# Reshaping a nanobody against a DUF2591 protein

The surface this nanobody covers combines a helical stretch, a set of strands and the loops beside them, with hydrophobic side chains lying among charged ones. It belongs to a DUF2591 domain-containing protein from Burkholderiaceae.

Target sequence: MRVEFVSGILLDYWVARASGIEFKTAREAALALDGQMAPCIFKTAQGTLRIAREDVISAWRPSSDWTIGGDIIGRERIGIIPAGIDWKAYATGDMDATSYGVDPLIAAMRAFVVSKFGKEVPDENIFIQGL

Starting nanobody: QVQLQESGGGLVQPGGSLRLSCAASGRTDGVLESSWFRQAPGKEREFVATAEVKTGNTFYADSVQGRFTVSRDNAKNTVYLQMNSLKPEDTAVYYCAILIELTPDLWRKYWGQGTQVTVSS

Computed backbone of the complex, before any changes:
Amino acid sequence: MRVEFVSGILLDYWVARASGIEFKTAREAALALDGQMAPCIFKTAQGTLRIAREDVISAWRPSSDWTIGGDIIGRERIGIIPAGIDWKAYATGDMDATSYGVDPLIAAMRAFVVSKFGKEVPDENIFIQGL
Amino acid sequence: QVQLQESGGGLVQPGGSLRLSCAASGRTDGVLESSWFRQAPGKEREFVATAEVKTGNTFYADSVQGRFTVSRDNAKNTVYLQMNSLKPEDTAVYYCAILIELTPDLWRKYWGQGTQVTVSS
Repeated sequence: MRVEFVSGILLDYWVARASGIEFKTAREAALALDGQMAPCIFKTAQGTLRIAREDVISAWRPSSDWTIGGDIIGRERIGIIPAGIDWKAYATGDMDATSYGVDPLIAAMRAFVVSKFGKEVPDENIFIQGL
Repeated sequence: QVQLQESGGGLVQPGGSLRLSCAASGRTDGVLESSWFRQAPGKEREFVATAEVKTGNTFYADSVQGRFTVSRDNAKNTVYLQMNSLKPEDTAVYYCAILIELTPDLWRKYWGQGTQVTVSS
């Protein structure tokens, strides 16, 4: 699966993976909320991603929520420039990476994922698995 | 906010029974589940049981399966833990917890102060 075409919940999933955040079942995440485990993401029955951290579970939408994605851009020092009608982003992780998106957050999150995993990632269908 | 008060702890002989209660007060609409945890001295806090509000489903740690029963009175916002066939290994501080949906995007877990259960001959 080419990262340059990944968007929405799949992009948000890979952004968490690039951040070192594990994917768990909803049950496992609820049981971990007392701080006994590292933060994790899980999929709700409604098909949305959430992050469990300490005593809080909140939405996980880095590719569409500037509060979440902006923290990643700052922490990872992601560069973003206009590219015609689209946006180009640059990240330096395990490897130097560039990617594109229809808006700055998408471009930045794709570049971040590419910087950790390269231009292709496994095709993981999180909507079917009840993990 | 939300306040949780456990009660029903105490000293009991092996093979005995206790019933713990946890009453929630304050802003208690939106409870998703109620749970019991326990912590023995020098050990990590461990999961004991949970009751989901919407489904009525219950889940138990392997160590208490068949001996403990969790139940919930939704009208009173109270969760119970019936503990039967108690063993010295069940000795711990028992904590009640609830998970509340504050907004569609934000859920928060709240903890009680704990109640001591001691199983000793």

All structures and binding effects here are computed, not measured. Residues are numbered sequentially along each chain, not by an antibody scheme. Each mutant is compared with the parent, the best design so far, and its swaps carry forward only if it becomes the new parent.

## W107Y

In the binder's CDR3, Trp107 rests against target Phe42, Arg50 and Ile57 and shares a backbone hydrogen bond with Ile57. What does tyrosine do here?

The swap is predicted to be neutral, so the parent stays. Tyr107 keeps the Arg50 and Ile57 contacts and hydrogen-bonds to Arg50. That bond may offset the loss of Phe42 and of a contact between binder Leu99 and target Ile57.

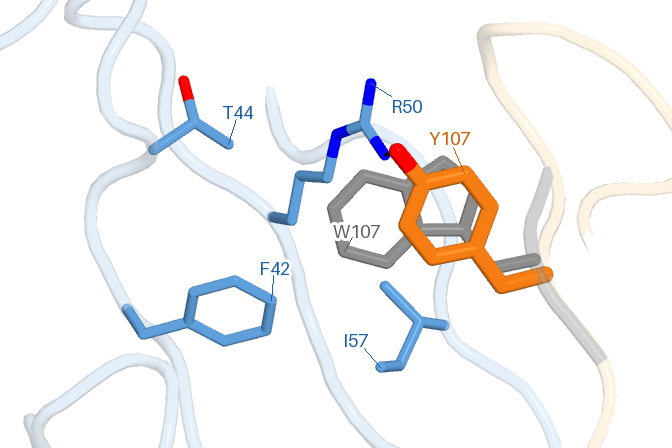
W107Y, with the old side chain gray, the new one orange, and target Phe42, Thr44, Arg50 and Ile57 blue. Throughout, dashed lines are the polar contacts of just the one model drawn; a bond that most other predictions lack is treated as absent in the text.

## F59Q, L99W and P104Q

Binder Phe59 touches target Arg27, Leu99 touches target Ile57, and the Pro104 backbone hydrogen-bonds to target Arg50. How do two glutamines and a tryptophan compare?

This mutant is predicted to bind more weakly. Gln59 hydrogen-bonds to Arg27, Gln104 keeps the backbone bond, and Trp99 reaches target Leu33, Asp55, Val56 and Ile57. However, binder Trp107 loses target Phe42 and Arg50, perhaps because the added bulk shifts CDR3.

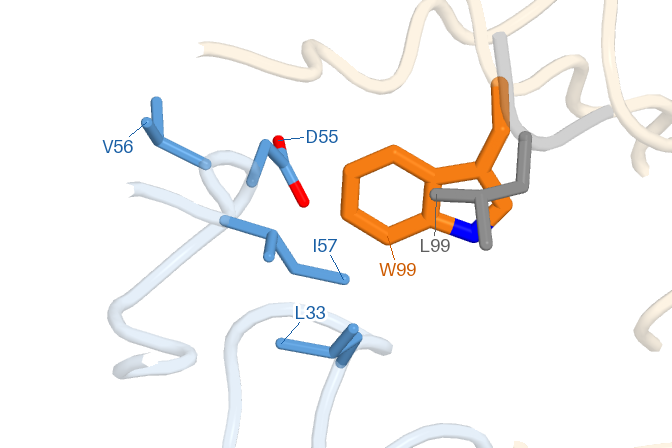
L99W beside target Leu33, Asp55, Val56 and Ile57.

## E33L

Glu33, in the binder's CDR1, only grazes target Ala30. What if it becomes leucine?

The swap is expected to enhance affinity, and this mutant becomes the parent. Leucine also just grazes Ala30, but target Asp55 trades its salt bridge with binder Arg108 for contact with binder Lys109 and a hydrogen bond from binder Trp111. Removing a charge at the rim may make it easier to exclude water.

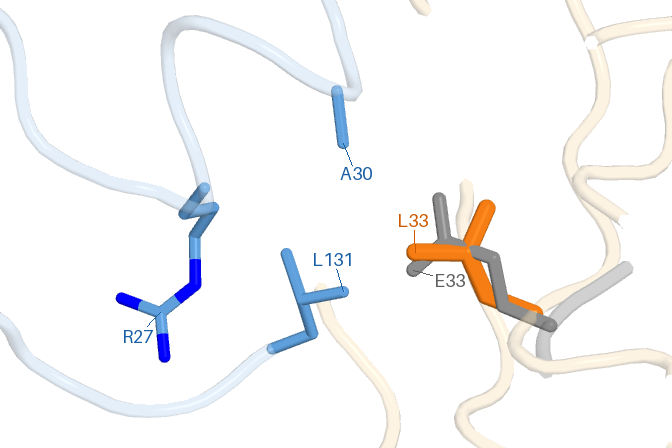
E33L near target Arg27, Ala30 and Leu131.

## D105L

Binder Asp105 lies against target Ala59, bonds with it backbone to backbone, and forms a salt bridge with target Arg61. How does leucine fare in place of this acid?

It is predicted to impair binding severely. Leu105 makes only glancing contacts, with neither the salt bridge nor the backbone bond. The charge pair probably helps hold this part of CDR3 against the target strand.

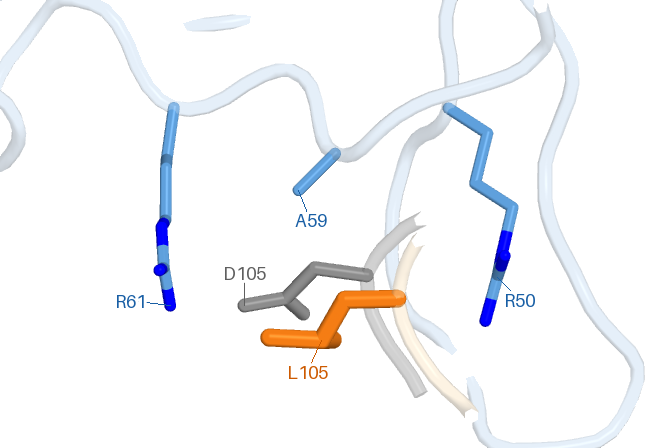
D105L with target Arg50, Ala59 and Arg61.

## T28I

Binder Thr28, in CDR1, has no lasting contact with the target. Does isoleucine change anything?

The swap is predicted to be harmless but brings no gain, and the parent stands. Ile28 also stays clear of the target, which may be why. Binder Lys109 loses its hydrogen bond to the target Ala30 backbone at no evident cost.

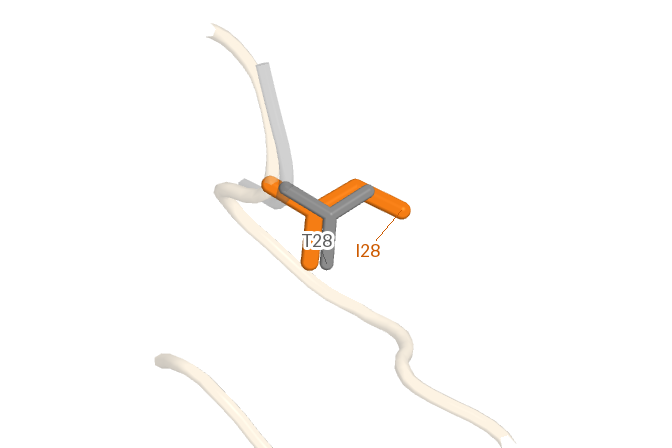
T28I, with no target residue near enough to draw.

## L99G

Binder Leu99 leans on target Ile57. What follows when glycine takes its place?

The change is predicted to be highly deleterious, and the nanobody can no longer be placed reliably on the target. Glycine removes a hydrophobic side chain and frees the backbone, either of which could unsettle CDR3.

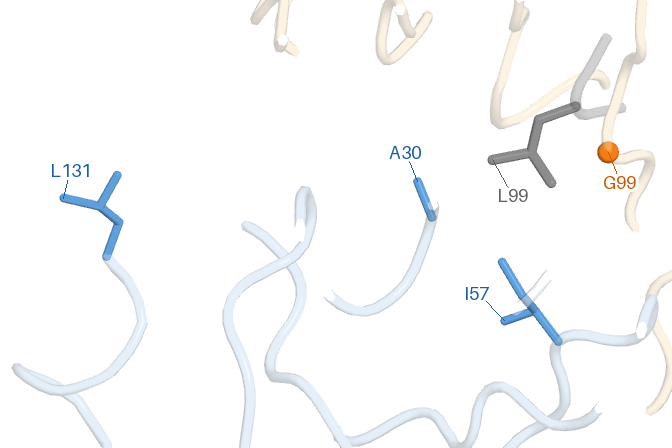
L99G with target Ala30, Ile57 and Leu131.

## W107L

Binder Trp107 spans target Phe42, Arg50 and Ile57. What happens with leucine, hydrophobic but not aromatic?

The mutant is predicted to bind far more weakly. Leu107 keeps the Ile57 contact and backbone bond but loses Phe42 and Arg50. Since tyrosine is tolerated, the site seems to need a ring broad enough to reach Arg50.

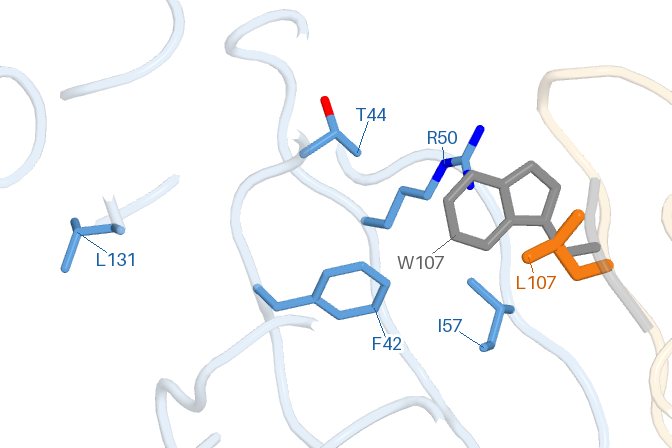
W107L among target Phe42, Thr44, Arg50, Ile57 and Leu131.

## E52P, F59L and K109E

Binder Glu52 brushes target Arg27, and Phe59 rests on it. Binder Lys109 touches target Asp55 and hydrogen-bonds to the backbones of Asp55 and Ala30. What comes of swapping all three?

Together they are expected to reduce affinity sharply, and no dependable bound arrangement emerges. Glu109 may be repelled by Asp55, or proline may distort CDR2, but the effects cannot be separated.

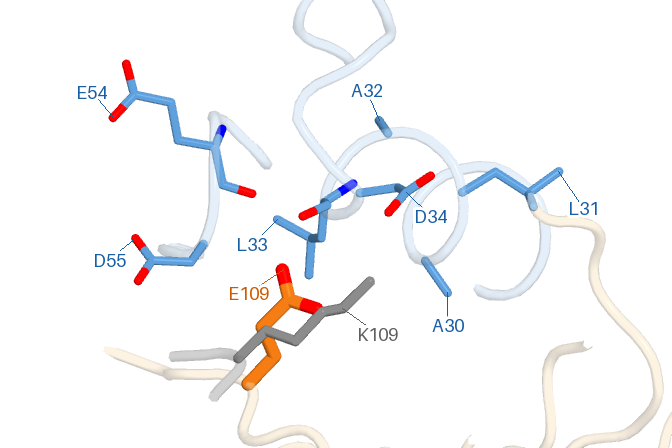
K109E near target residues including Ala30, Leu33, Asp34 and Asp55.

## E101R

Binder Glu101 sits in CDR3 without a regular target partner. What does reversing its charge do?

The reversal is predicted to be harmful. Arg101 finds no partner either, while binder Arg45 and Lys109 gain hydrogen bonds to the backbones of target Asp34 and Leu33, respectively. These contacts do not explain the decline.

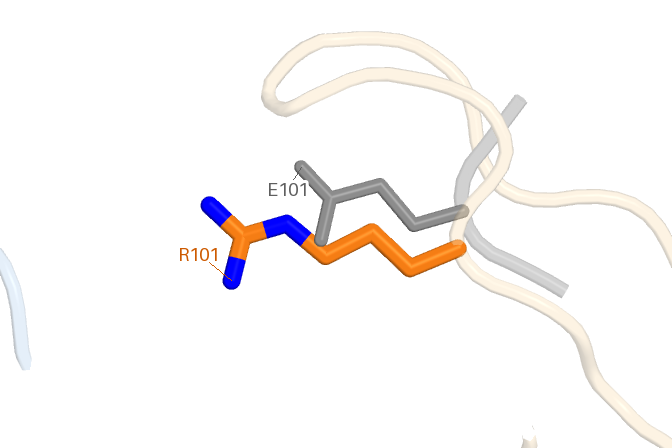
E101R, with no target residue within drawing range.

## D105Y

Binder Asp105 engages target Ala59 and Arg61. How does tyrosine, polar but uncharged, serve there?

It is predicted to be very harmful, leaving the binding position uncertain. Leucine and tyrosine both add bulk and remove the charge, which suggests that a small acid suits the spot facing Arg61.

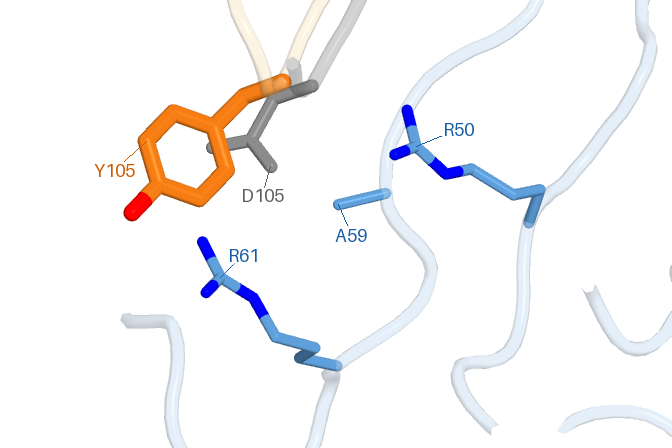
D105Y with target Arg50, Ala59 and Arg61.

## R108G

In the parent, binder Arg108 only skims target Asp55 and Val56. What is the effect of glycine?

The swap is predicted to impair binding greatly, and the modelled complex becomes unreliable. Such light contacts hardly account for this. Glycine may loosen the chain between binder residues 107 and 109, both of which bond to the target backbone.

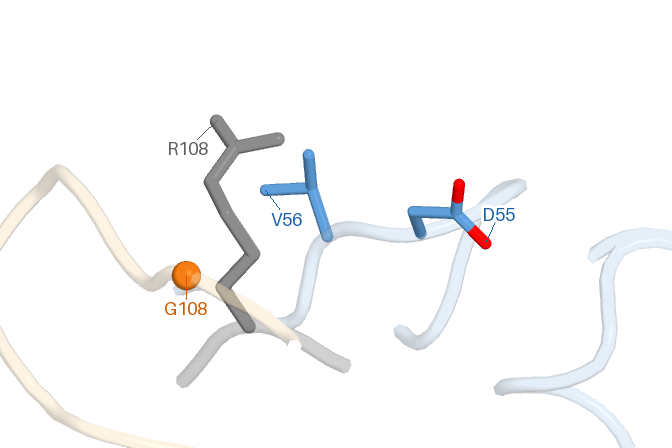
R108G beside target Asp55 and Val56.

## T28I, G30R and V31I

Binder Thr28, Gly30 and Val31 lie in CDR1, none in sustained contact with the target. What happens when they change together?

The mutant is predicted to bind more tightly and becomes the parent. The new residues stay off the target, though binder Lys109 gains a hydrogen bond to the target Leu33 backbone. An effect on loop shape is plausible. T28I alone is predicted to be neutral, so the gain probably requires at least one of the other swaps.

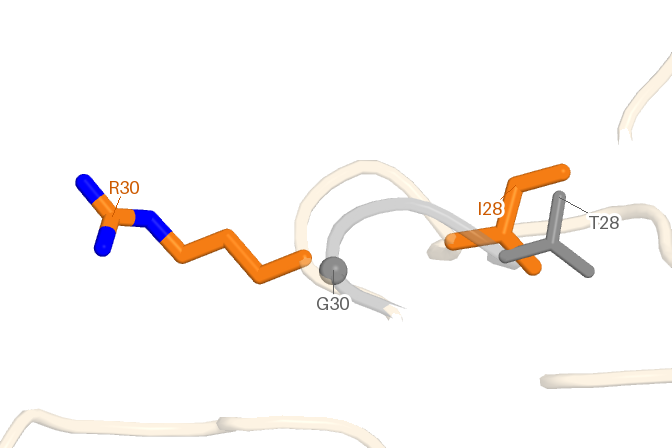
T28I and G30R, with no target residue close enough to show.

## L99V, L106I and K109W

Binder Leu99 meets target Ile57, and Leu106 lightly touches that strand and target Arg50. Binder Lys109 lies against target Leu33 and Asp55, bonding to both backbones. How do valine, isoleucine and tryptophan perform?

The set is expected to reduce affinity. Trp109 contacts target Ala30 and Asp55, but Val99 falls short of Ile57, and binder Trp111 loses target Asp34 and Asp55. These losses may explain the result, though this mutant alone cannot single out a swap.

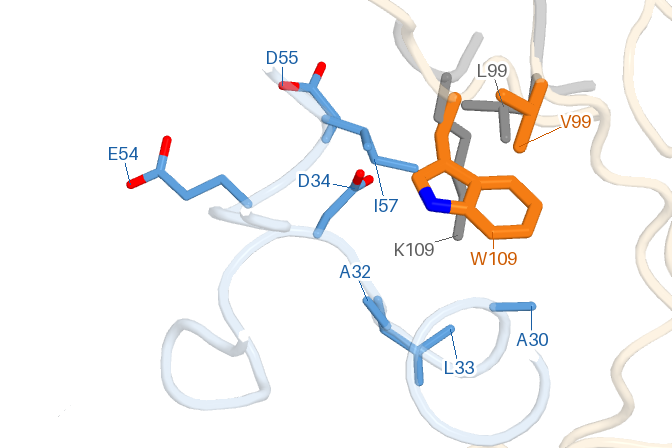
K109W and L99V with target residues including Ala30, Leu33, Asp55 and Ile57.

## E52V, P104L and W107Y

Binder Glu52 grazes target Gly130 and Leu131, the Pro104 backbone bonds to target Arg50, and Trp107 covers target Phe42, Arg50, Ile57 and Leu131. What does this trio of swaps bring?

It is predicted to be strongly deleterious, with no trustworthy placement on the target. W107Y is tolerated in an earlier parent, so suspicion falls on the other swaps or the combination. Losing proline's rigidity is one possibility.

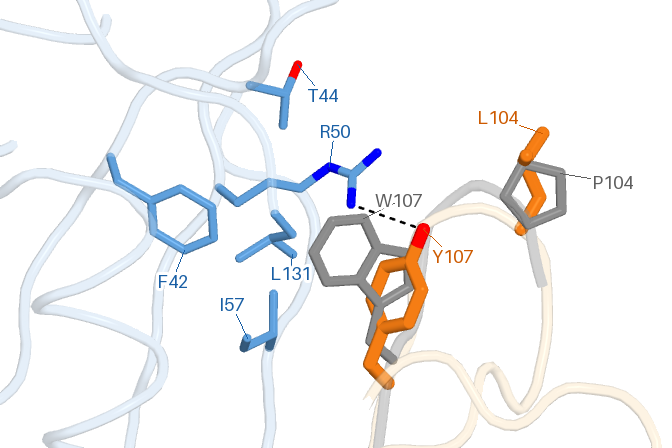
W107Y and P104L with target Phe42, Thr44, Arg50, Ile57 and Leu131.

## F59L, L106M and R108Y

Binder Phe59 sits against target Arg27, while Leu106 and Arg108 skim the region around target Val56. Where do leucine, methionine and tyrosine lead?

This mutant is predicted to bind much more weakly. Leu59 still meets Arg27, Met106 settles on target Ser58, and Tyr108 on Val56. The contacts look fuller, so they offer no explanation.

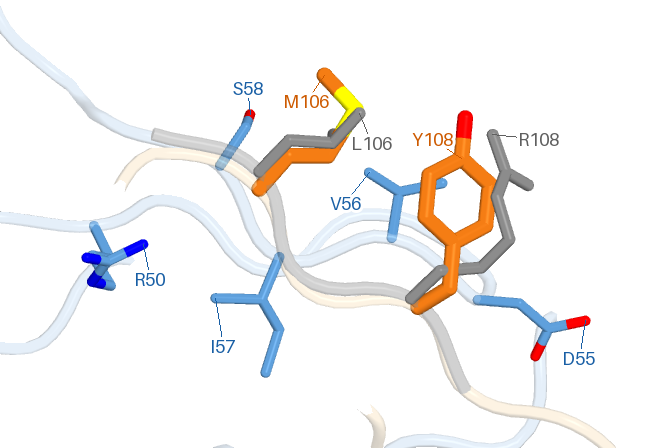
L106M and R108Y with target Arg50, Asp55, Val56, Ile57 and Ser58.

## K54R, I100T and L102I

Binder Lys54 in CDR2 and Ile100 and Leu102 in CDR3 make no persistent target contact. Do swaps here matter?

They are predicted to impair binding. The replacements remain off the target, and binder Lys109 loses its bond to the target Leu33 backbone. Altered support within the loops may be responsible.

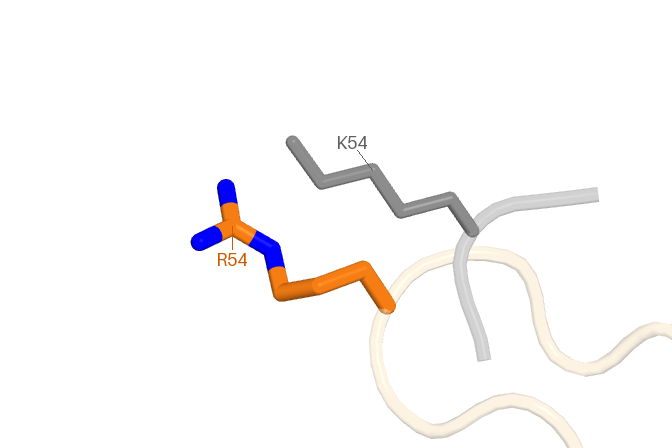
K54R, with no target residue near enough to appear.

## K109W

Binder Lys109 touches target Leu33 and Asp55 and bonds to their backbones. What does tryptophan do on its own?

Alone it is predicted to be beneficial, and the mutant becomes the parent. Trp109 keeps both contacts and the Asp55 backbone bond, although the Leu33 bond goes and binder Trp111 loses target Asp34. The broad ring probably covers Leu33 better. The earlier setback with this swap thus seems to stem from adding L99V, L106I or both.

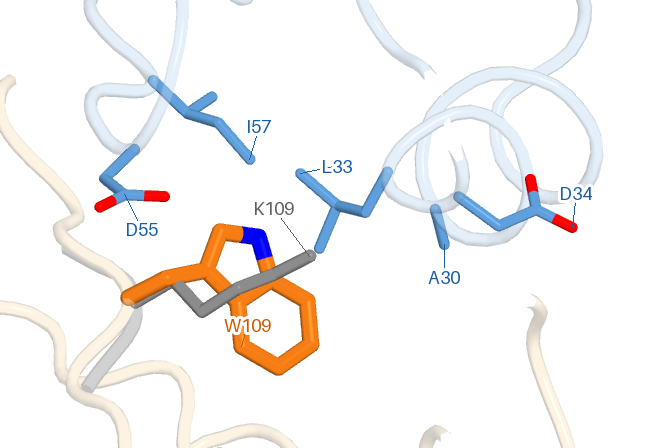
K109W with target Ala30, Leu33, Asp34, Asp55 and Ile57.

## P104W

Binder Pro104 hydrogen-bonds through its backbone to target Arg50. How does tryptophan fit here?

The swap is expected to reduce affinity, so proline stays. Trp104 keeps the bond and adds contact with target Arg61, but that may not repay the loss of proline's constraint on the loop.

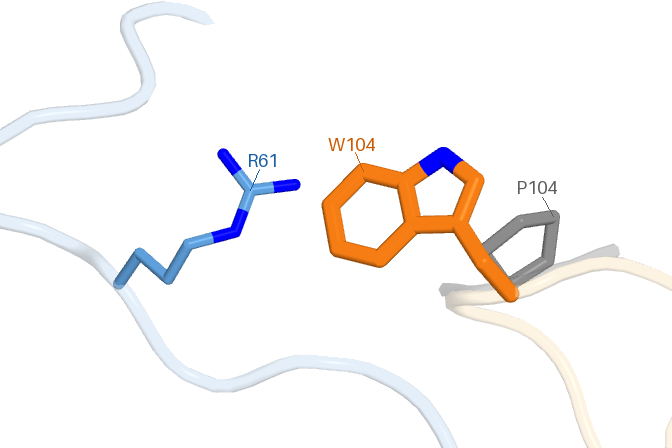
P104W beside target Arg61.

## What this target wants from a binder

The best design carries T28I, G30R, V31I, E33L and K109W. It is predicted to bind far more tightly than the starting nanobody, with a confidently modelled interface.

Final sequence: QVQLQESGGGLVQPGGSLRLSCAASGRIDRILLSSWFRQAPGKEREFVATAEVKTGNTFYADSVQGRFTVSRDNAKNTVYLQMNSLKPEDTAVYYCAILIELTPDLWRWYWGQGTQVTVSS

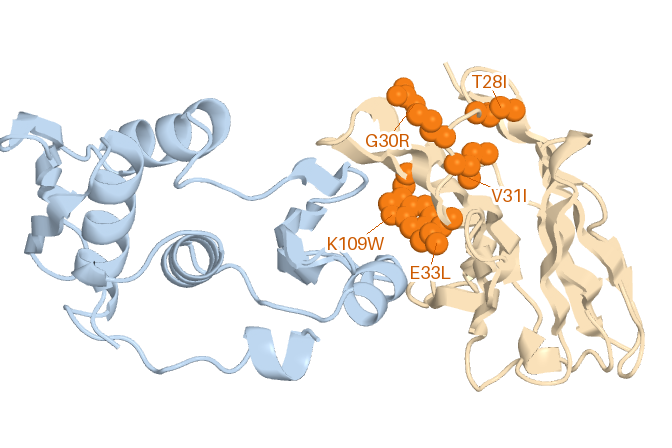
The final complex, with the target pale blue, the binder pale orange and side chains that differ from the start as orange spheres.

The predictions favor a CDR3 whose residues 105, 107 and 109 pair backbone to backbone with target Ala59, Ile57 and Asp55. They favor aspartate at 105 facing target Arg61, tryptophan or tyrosine at 107 against target Arg50, tryptophan at 109 over target Leu33, and leucine at 99 against target Ile57.

Around this core, binder Phe37, Arg45, Phe47, Phe59 and Trp111 cover the target from Arg27 to Asp34, though none is tested alone. In the binder's CDR1, the predictions prefer leucine to glutamate at 33 and favor Ile28, Arg30 and Ile31 as a group, despite little direct contact.

They argue against glycine at binder positions 99 and 108, and against giving up the acid at 105, the aromatic ring at 107 or, probably, the proline at 104. Extra contacts alone are a poor guide: the predictions appear to favor swaps that leave CDR3 seated along the target strand.